Client: The target is a putative zinc ribbon domain-containing protein from Bacteroidota.

Target sequence: MKPSINICQSCGMPMHHLIDFGTNKDSTVNTDYCRFCFVKGKFVDHGITLDQKIEQNIAFEEKRGMRREDATILAHSTLPNLRRWKGLKPVE

Starting nanobody: EVQLVESGGGLVQPGGSLTLSCAASGFTVPISMMAWYRQAPGKKRELVAGVNNTGYTFYMDSVKGRFTISRDNAKNSVYLQMNSLRAEDTAVYYCAAIILTGRTIAPQYWGQGTLVTVSS

This is the structural model for those sequences.
């Protein structure tokens, strides 16, 4: 069954509009990843660890006004379950 | 109807071990994360460790390597194994259940707390 997801499977960004989606190698729309994470079939941040991506998300939410503790819970609750990161164990 | 019940707190010597338990009941939706927080006297409540609904765990730096969190989805329970306890771990420990709606952390549910005292 294909998941019905409007959330980027790399960073958790909601994808409300066609422009929010990333692109495959053949420039077609990728429905799993957003335009900031996945361009022409490649992750923009390839090589990044889950822990590093989590910290980036925490920092982003803090800058948008979320308490760091809440941003920590949100990032740790969501990112490990996303398709890009599924099955990775915490490095810490 | 929704309840979180902590147990396992007590007095322990430095270097000792203790296991905290938290049983969740009455939830009608999946719990996105179960977490342990603690609050030392006169301090702000702080996050300690958490486990999401697929088993991913994380720990704050102050407890990493000493504490282990685990979750039993069949019993709807979460556990905190605390080893190598230090005086600074003395606190009331709270279990929390977090339900996410989109990117919103709400509602959060809390247990009553269980006191852990680490003292000679």
């Amino acid at each position: 069954m294909k998941p019905s997801i409007n959330i980027c499977q790399s960073c958790g960004m909601p994808m409300h509009h066609l422009i929010d989606f990333g692109t495959n190698k053949d420039s077609t729309v990728n429905t799993d990843y957003c335009r900031f994470c996945f361009v022409k079939g490649k992750f923009v941040d390839h090589g990044i660890t889950l822990d590093q991506k989590i910290e980036q998300n925490i920092a982003f939410e803090e800058k948008r006004g979320m308490r760091r503790e809440d941003a920590t819970i949100l990032a740790h609750s969501t990112l490990p379950n996303l398709r890009r990161w599924k099955g990775l164990k915490p490095v810490e | 109807e929704v309840q979180l019940v902590e147990s396992g707190g007590g007095l322990v010597q430095p270097g000792g071990s203790l296991t905290l338990s938290c049983a969740a009941s009455g939830f009608t939706v999946p719990i996105s994360m179960m977490a342990w927080y603690r609050q030392a006297p006169g301090k702000k409540r702080e996050l300690v460790a958490g486990v999401n609904n697929t088993g991913y765990t994380f720990y704050m730096d102050s407890v990493k390597g000493r504490f282990t969190i685990s979750r039993d989805n069949a019993k709807n329970s979460v556990y905190l194994q605390m080893n190598s306890l230090r005086a600074e771990d003395t606190a009331v420990y709270y279990c929390a259940a977090i339900i996410l709606t989109g990117r919103t952390i709400a509602p959060q549910y809390w247990g009553q707390g269980t006191l852990v005292t680490v003292s000679s």

Consultant: All structures and binding outcomes here are computed predictions, not measurements.

Client: Numbering sequentially along each chain, what does L100I do in the binder's CDR3?

Consultant: Leu100 rests against the target's Leu74 and Ser77. The replacement is predicted to strengthen binding and is carried forward. Ile100 keeps only the Leu74 contact, while the binder's Asn52 now meets Ser77. Isoleucine branches closer to the backbone, which may fit this target helix better.

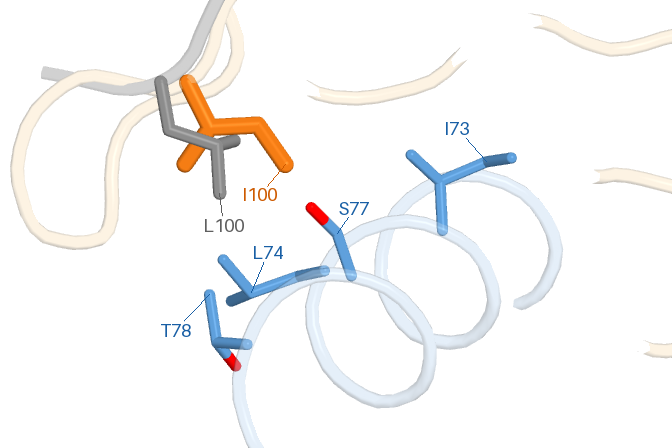
L100I, with the old side chain gray, the new one orange, and target residues Ile73, Leu74, Ser77 and Thr78 blue. In every panel, a dashed line is a polar contact in that particular model; the discussion ignores those that don't recur across predictions.

Client: What about S32Y in CDR1?

Consultant: Ser32 only grazes the target's Ser77. Compared with the best design so far, this mutant is expected to hurt binding badly. No reliable pose emerges, so crowding by the large ring is only a guess.

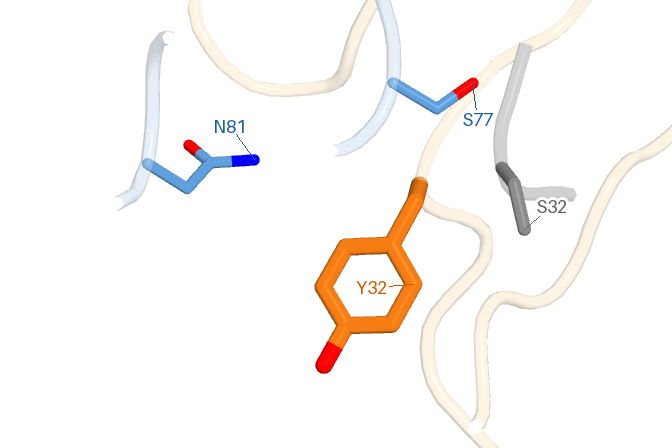
S32Y beside target residues Ser77 and Asn81.

Client: And N52L in CDR2?

Consultant: Asn52 lies against the target's Ser77, hydrogen-bonding to its backbone and to Asn81. The modelled interaction gets much weaker, and the binder's placement becomes uncertain. Leucine is similar in size, but its side chain cannot form hydrogen bonds, which probably explains the loss.

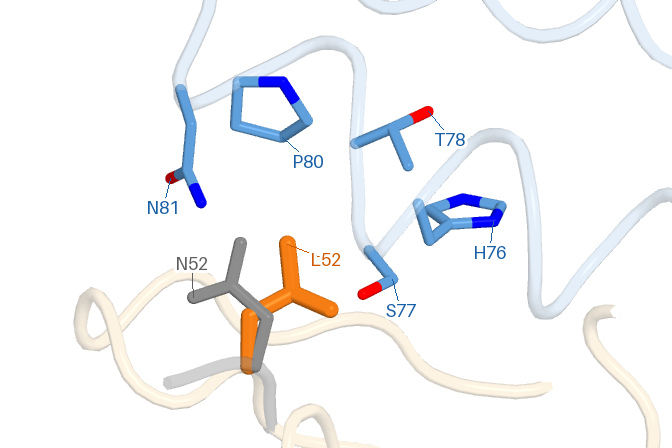
N52L laid onto the earlier design's pose, with target residues His76, Ser77 and Asn81.

Client: How does T57P fare?

Consultant: Thr57, also in CDR2, has no consistent target contact. Proline is expected to help, and joins Ile100 in the best design so far. Both Pro57 and its neighbour Tyr56 touch the target's Pro90, and the binder's Asn52 gains a hydrogen bond to the backbone of target His76. Proline may stiffen the loop in a useful shape.

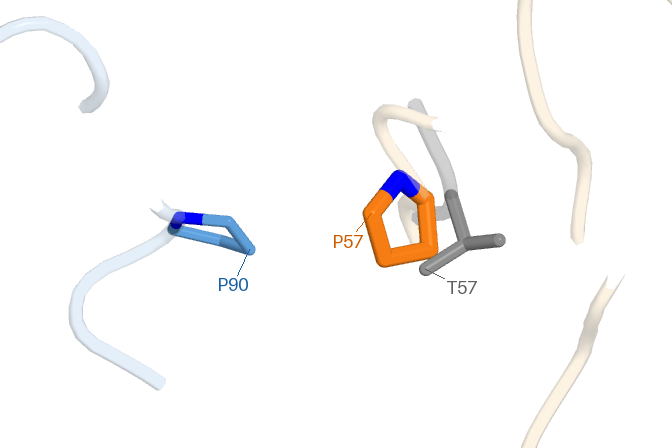
T57P with target residue Pro90.

Client: What happens with N53S in that loop?

Consultant: Asn53 hydrogen-bonds to the target's Asn81. The replacement is predicted to be harmless, but brings no gain and is not kept. Serine preserves that bond, and the binder's Ser32 adds a backbone hydrogen bond with target Ser77, while Tyr56 and Pro57 lose the target's Pro90. These changes may cancel out.

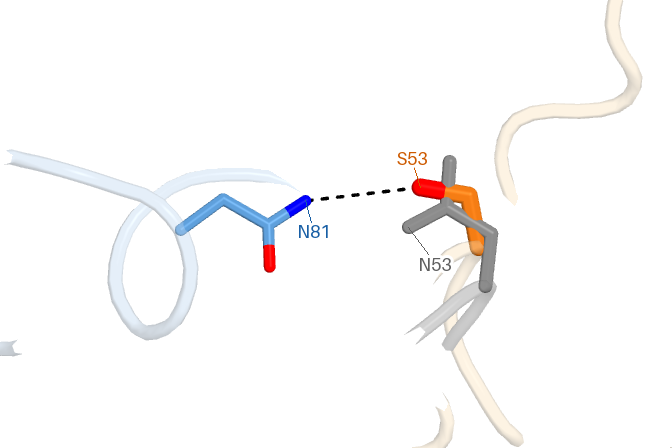
N53S with target residue Asn81.

Client: And Y56L?

Consultant: Tyr56 in CDR2 touches the target's Leu50, Ile54, His76, Pro80 and Pro90, and hydrogen-bonds to Asp51. Leucine is predicted to impair binding. It reaches only Pro80, and the binder's Asn52 loses its hold on target Ser77 and Asn81. This largely nonpolar patch seems to need tyrosine's reach, with a hydroxyl for the aspartate.

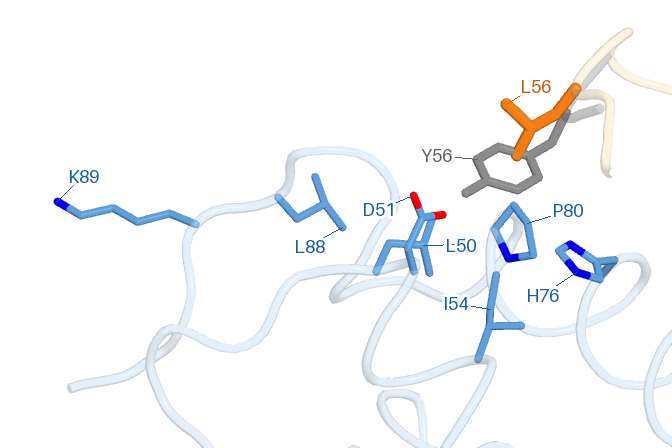
Y56L among target residues including Leu50, Asp51, Ile54, His76 and Pro80.

Client: What does F58M do?

Consultant: Phe58 in CDR2 sits against the target's Thr72 and His76. Methionine is predicted to weaken binding sharply, leaving no dependable pose. A flexible chain probably cannot stand in for a flat, rigid ring against this helix.

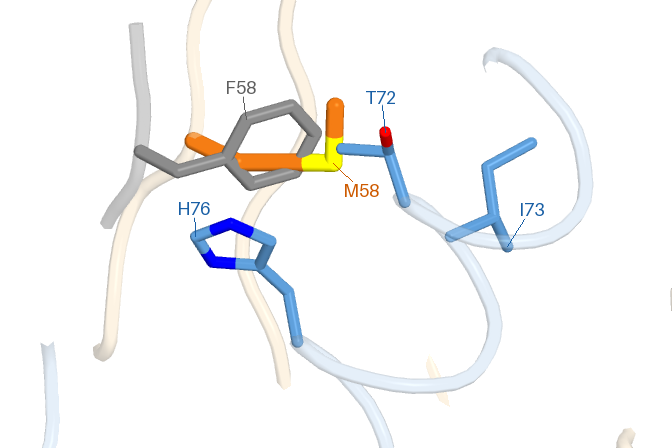
F58M with target residues Thr72, Ile73 and His76.

Client: Back in CDR3, what about I100H?

Consultant: Ile100 contacts the target's Leu74. Histidine is predicted to be very harmful. It leaves Leu74 to touch and hydrogen-bond with Ser77, while the binder's Asn52 loses both Ser77 and Asn81. The polar ring may compete with Asn52, so that its new bond costs more than it provides.

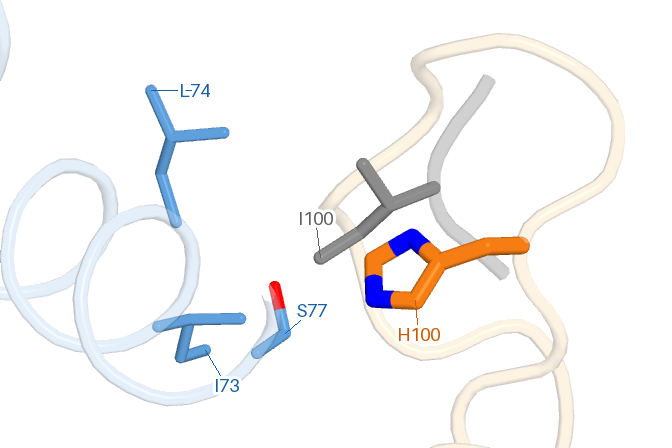
I100H with target residues Ile73, Leu74 and Ser77.

Client: How does S32Y behave with Pro57 present?

Consultant: Ser32 still just brushes the target's Ser77. The modelled interaction again gets much weaker, with no trustworthy pose. Room for a ring may still be lacking.

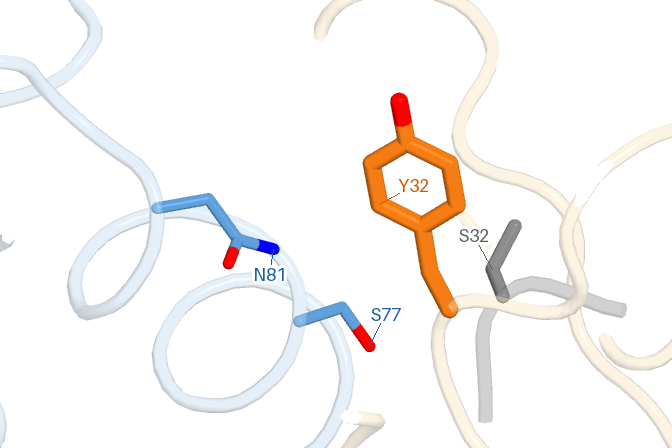
S32Y with target residues Ser77 and Asn81.

Client: And I100F?

Consultant: Ile100 has the target's Leu74 as its only partner. Phenylalanine is expected to hurt, so isoleucine stays. The ring trades Leu74 for Ser77, and although the binder's Arg103 no longer sits near the like-charged target Arg64, that apparently fails to compensate. Both rings give up Leu74, suggesting that an aliphatic side chain fits best.

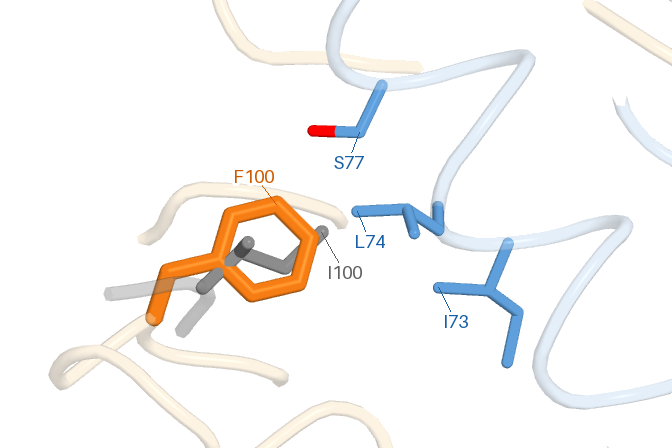
I100F with target residues Ile73, Leu74 and Ser77.

Client: What about Q108R, further along CDR3?

Consultant: Gln108 makes no lasting contact with the target. Arginine is predicted to improve binding, and is kept alongside Ile100 and Pro57. It forms salt bridges with the target's Glu69 and Asp70, which presumably outweigh repulsion from the nearby target Arg67.

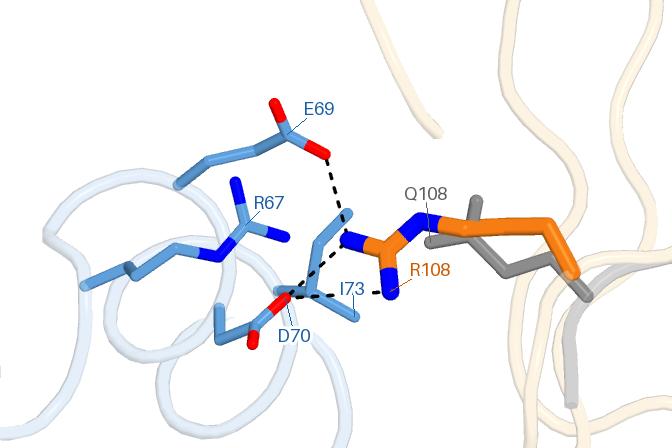
Q108R with target residues Arg67, Glu69, Asp70 and Ile73.

Client: How does M33V in CDR1 compare?

Consultant: Met33 lies across the target's Ile73, His76 and Ser77. The modelled interaction stays about the same, and methionine remains. Valine loses His76 but retains the other two, which appears to be enough.

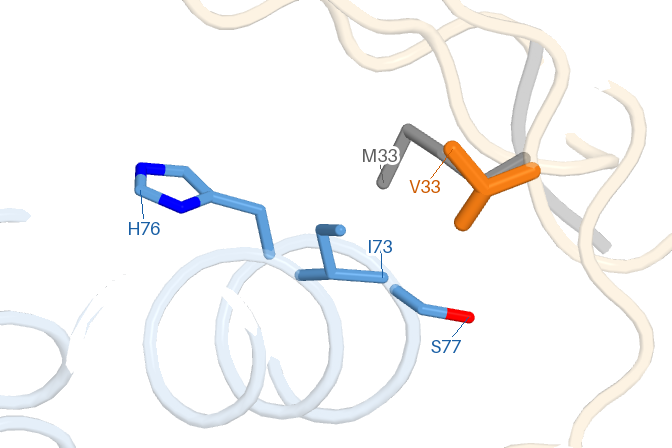
M33V with target residues Ile73, His76 and Ser77.

Client: What does N52S do?

Consultant: Asn52 now hydrogen-bonds to the target's Asn81 and the backbones of His76 and Ser77, and also leans on Ser77. Serine is predicted to impair binding severely. It merely skims His76, and the binder's Thr54 loses its hydrogen bond and packing with Asn81. Taken with the leucine mutant, this suggests that position 52 needs both polarity and reach.

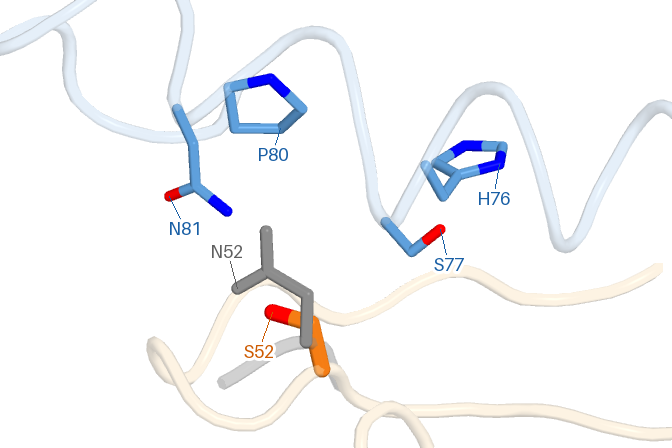
N52S with target residues His76, Ser77, Pro80 and Asn81.

Client: And G102L in CDR3?

Consultant: Gly102 has only a glancing contact with the target's Leu74. The replacement is predicted to be neutral and is not adopted. Leucine finds no steady partner on the target, so its extra bulk probably goes unused.

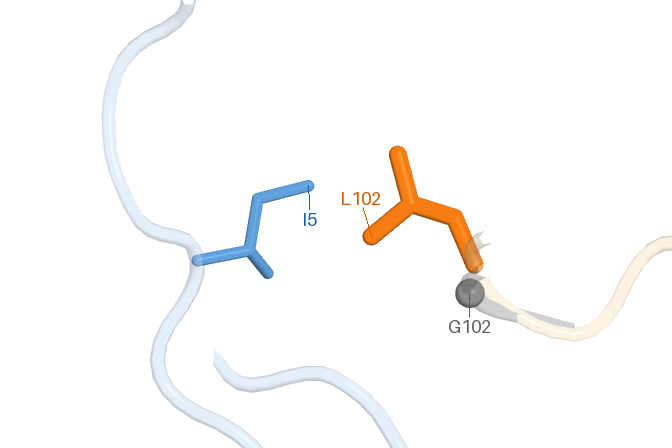
G102L with target residue Ile5.

Client: What about I98W?

Consultant: Ile98 in CDR3 nestles against the target's Ile73. Tryptophan is expected to hurt greatly. The mutant cannot be placed reliably, but the large ring plausibly overfills a snug hydrophobic contact.

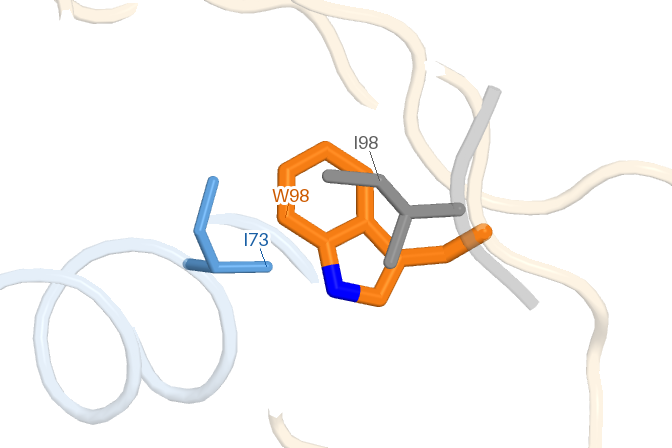
I98W laid onto the earlier design's pose, with target residue Ile73.

Client: How does N53S fare with Arg108 present?

Consultant: Asn53 still hydrogen-bonds to the target's Asn81. Predicted binding is again essentially unchanged, so asparagine stays. Serine keeps the bond, and the binder's Ser32 again gains a backbone hydrogen bond with target Ser77. Either small polar residue seems adequate.

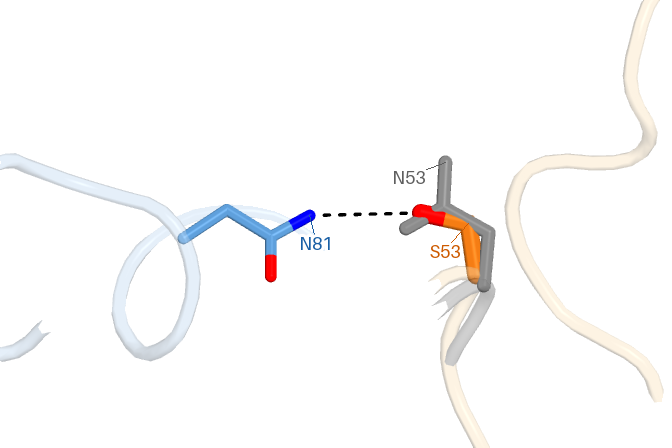
N53S beside target residue Asn81.

Client: Which design is best overall?

Consultant: The one carrying T57P+L100I+Q108R. Together these replacements are predicted to strengthen binding greatly over the start, with a confidently modelled interface.

Final sequence: EVQLVESGGGLVQPGGSLTLSCAASGFTVPISMMAWYRQAPGKKRELVAGVNNTGYPFYMDSVKGRFTISRDNAKNSVYLQMNSLRAEDTAVYYCAAIIITGRTIAPRYWGQGTLVTVSS

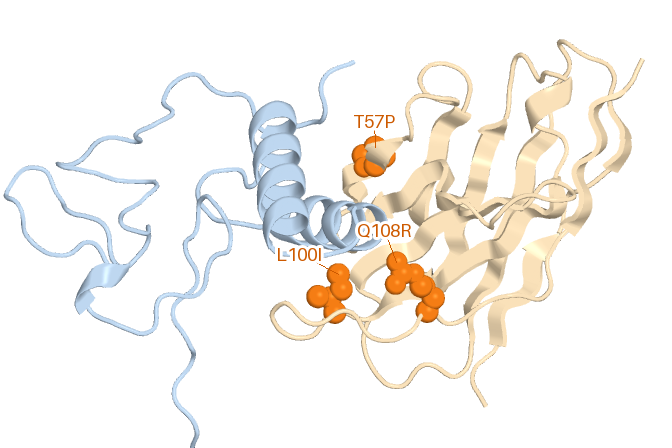
The whole final complex, with the target pale blue, the binder pale orange, and side chains that differ from the start as orange spheres.

Client: What does this target want from a binder?

Consultant: The predictions favor a binder that follows the target's helical stretch from Glu69 to Asn81 and matches its changing chemistry. At the acidic end, they favor a positive side chain, the binder's Arg108. In the hydrophobic middle, they favor aliphatic residues, with binder Ile98 on target Ile73 and binder Ile100 on target Leu74. The binder's Ile105 also covers this patch and its Arg103 pairs with target Glu61, though no mutant tests either.

At the polar end, the binder's Asn52 appears central, hydrogen-bonding to the target's backbone and to Asn81, which binder Asn53 and Thr54 also engage. Nearby, the predictions favor aromatic rings at binder positions 56 and 58, with proline between them.

The binder tolerates valine at 33, serine at 53 and leucine at 102, without predicted gain. The predictions argue against bulky rings at 32, 98 or 100, against removing the rings at 56 or 58, and against making Asn52 shorter or nonpolar.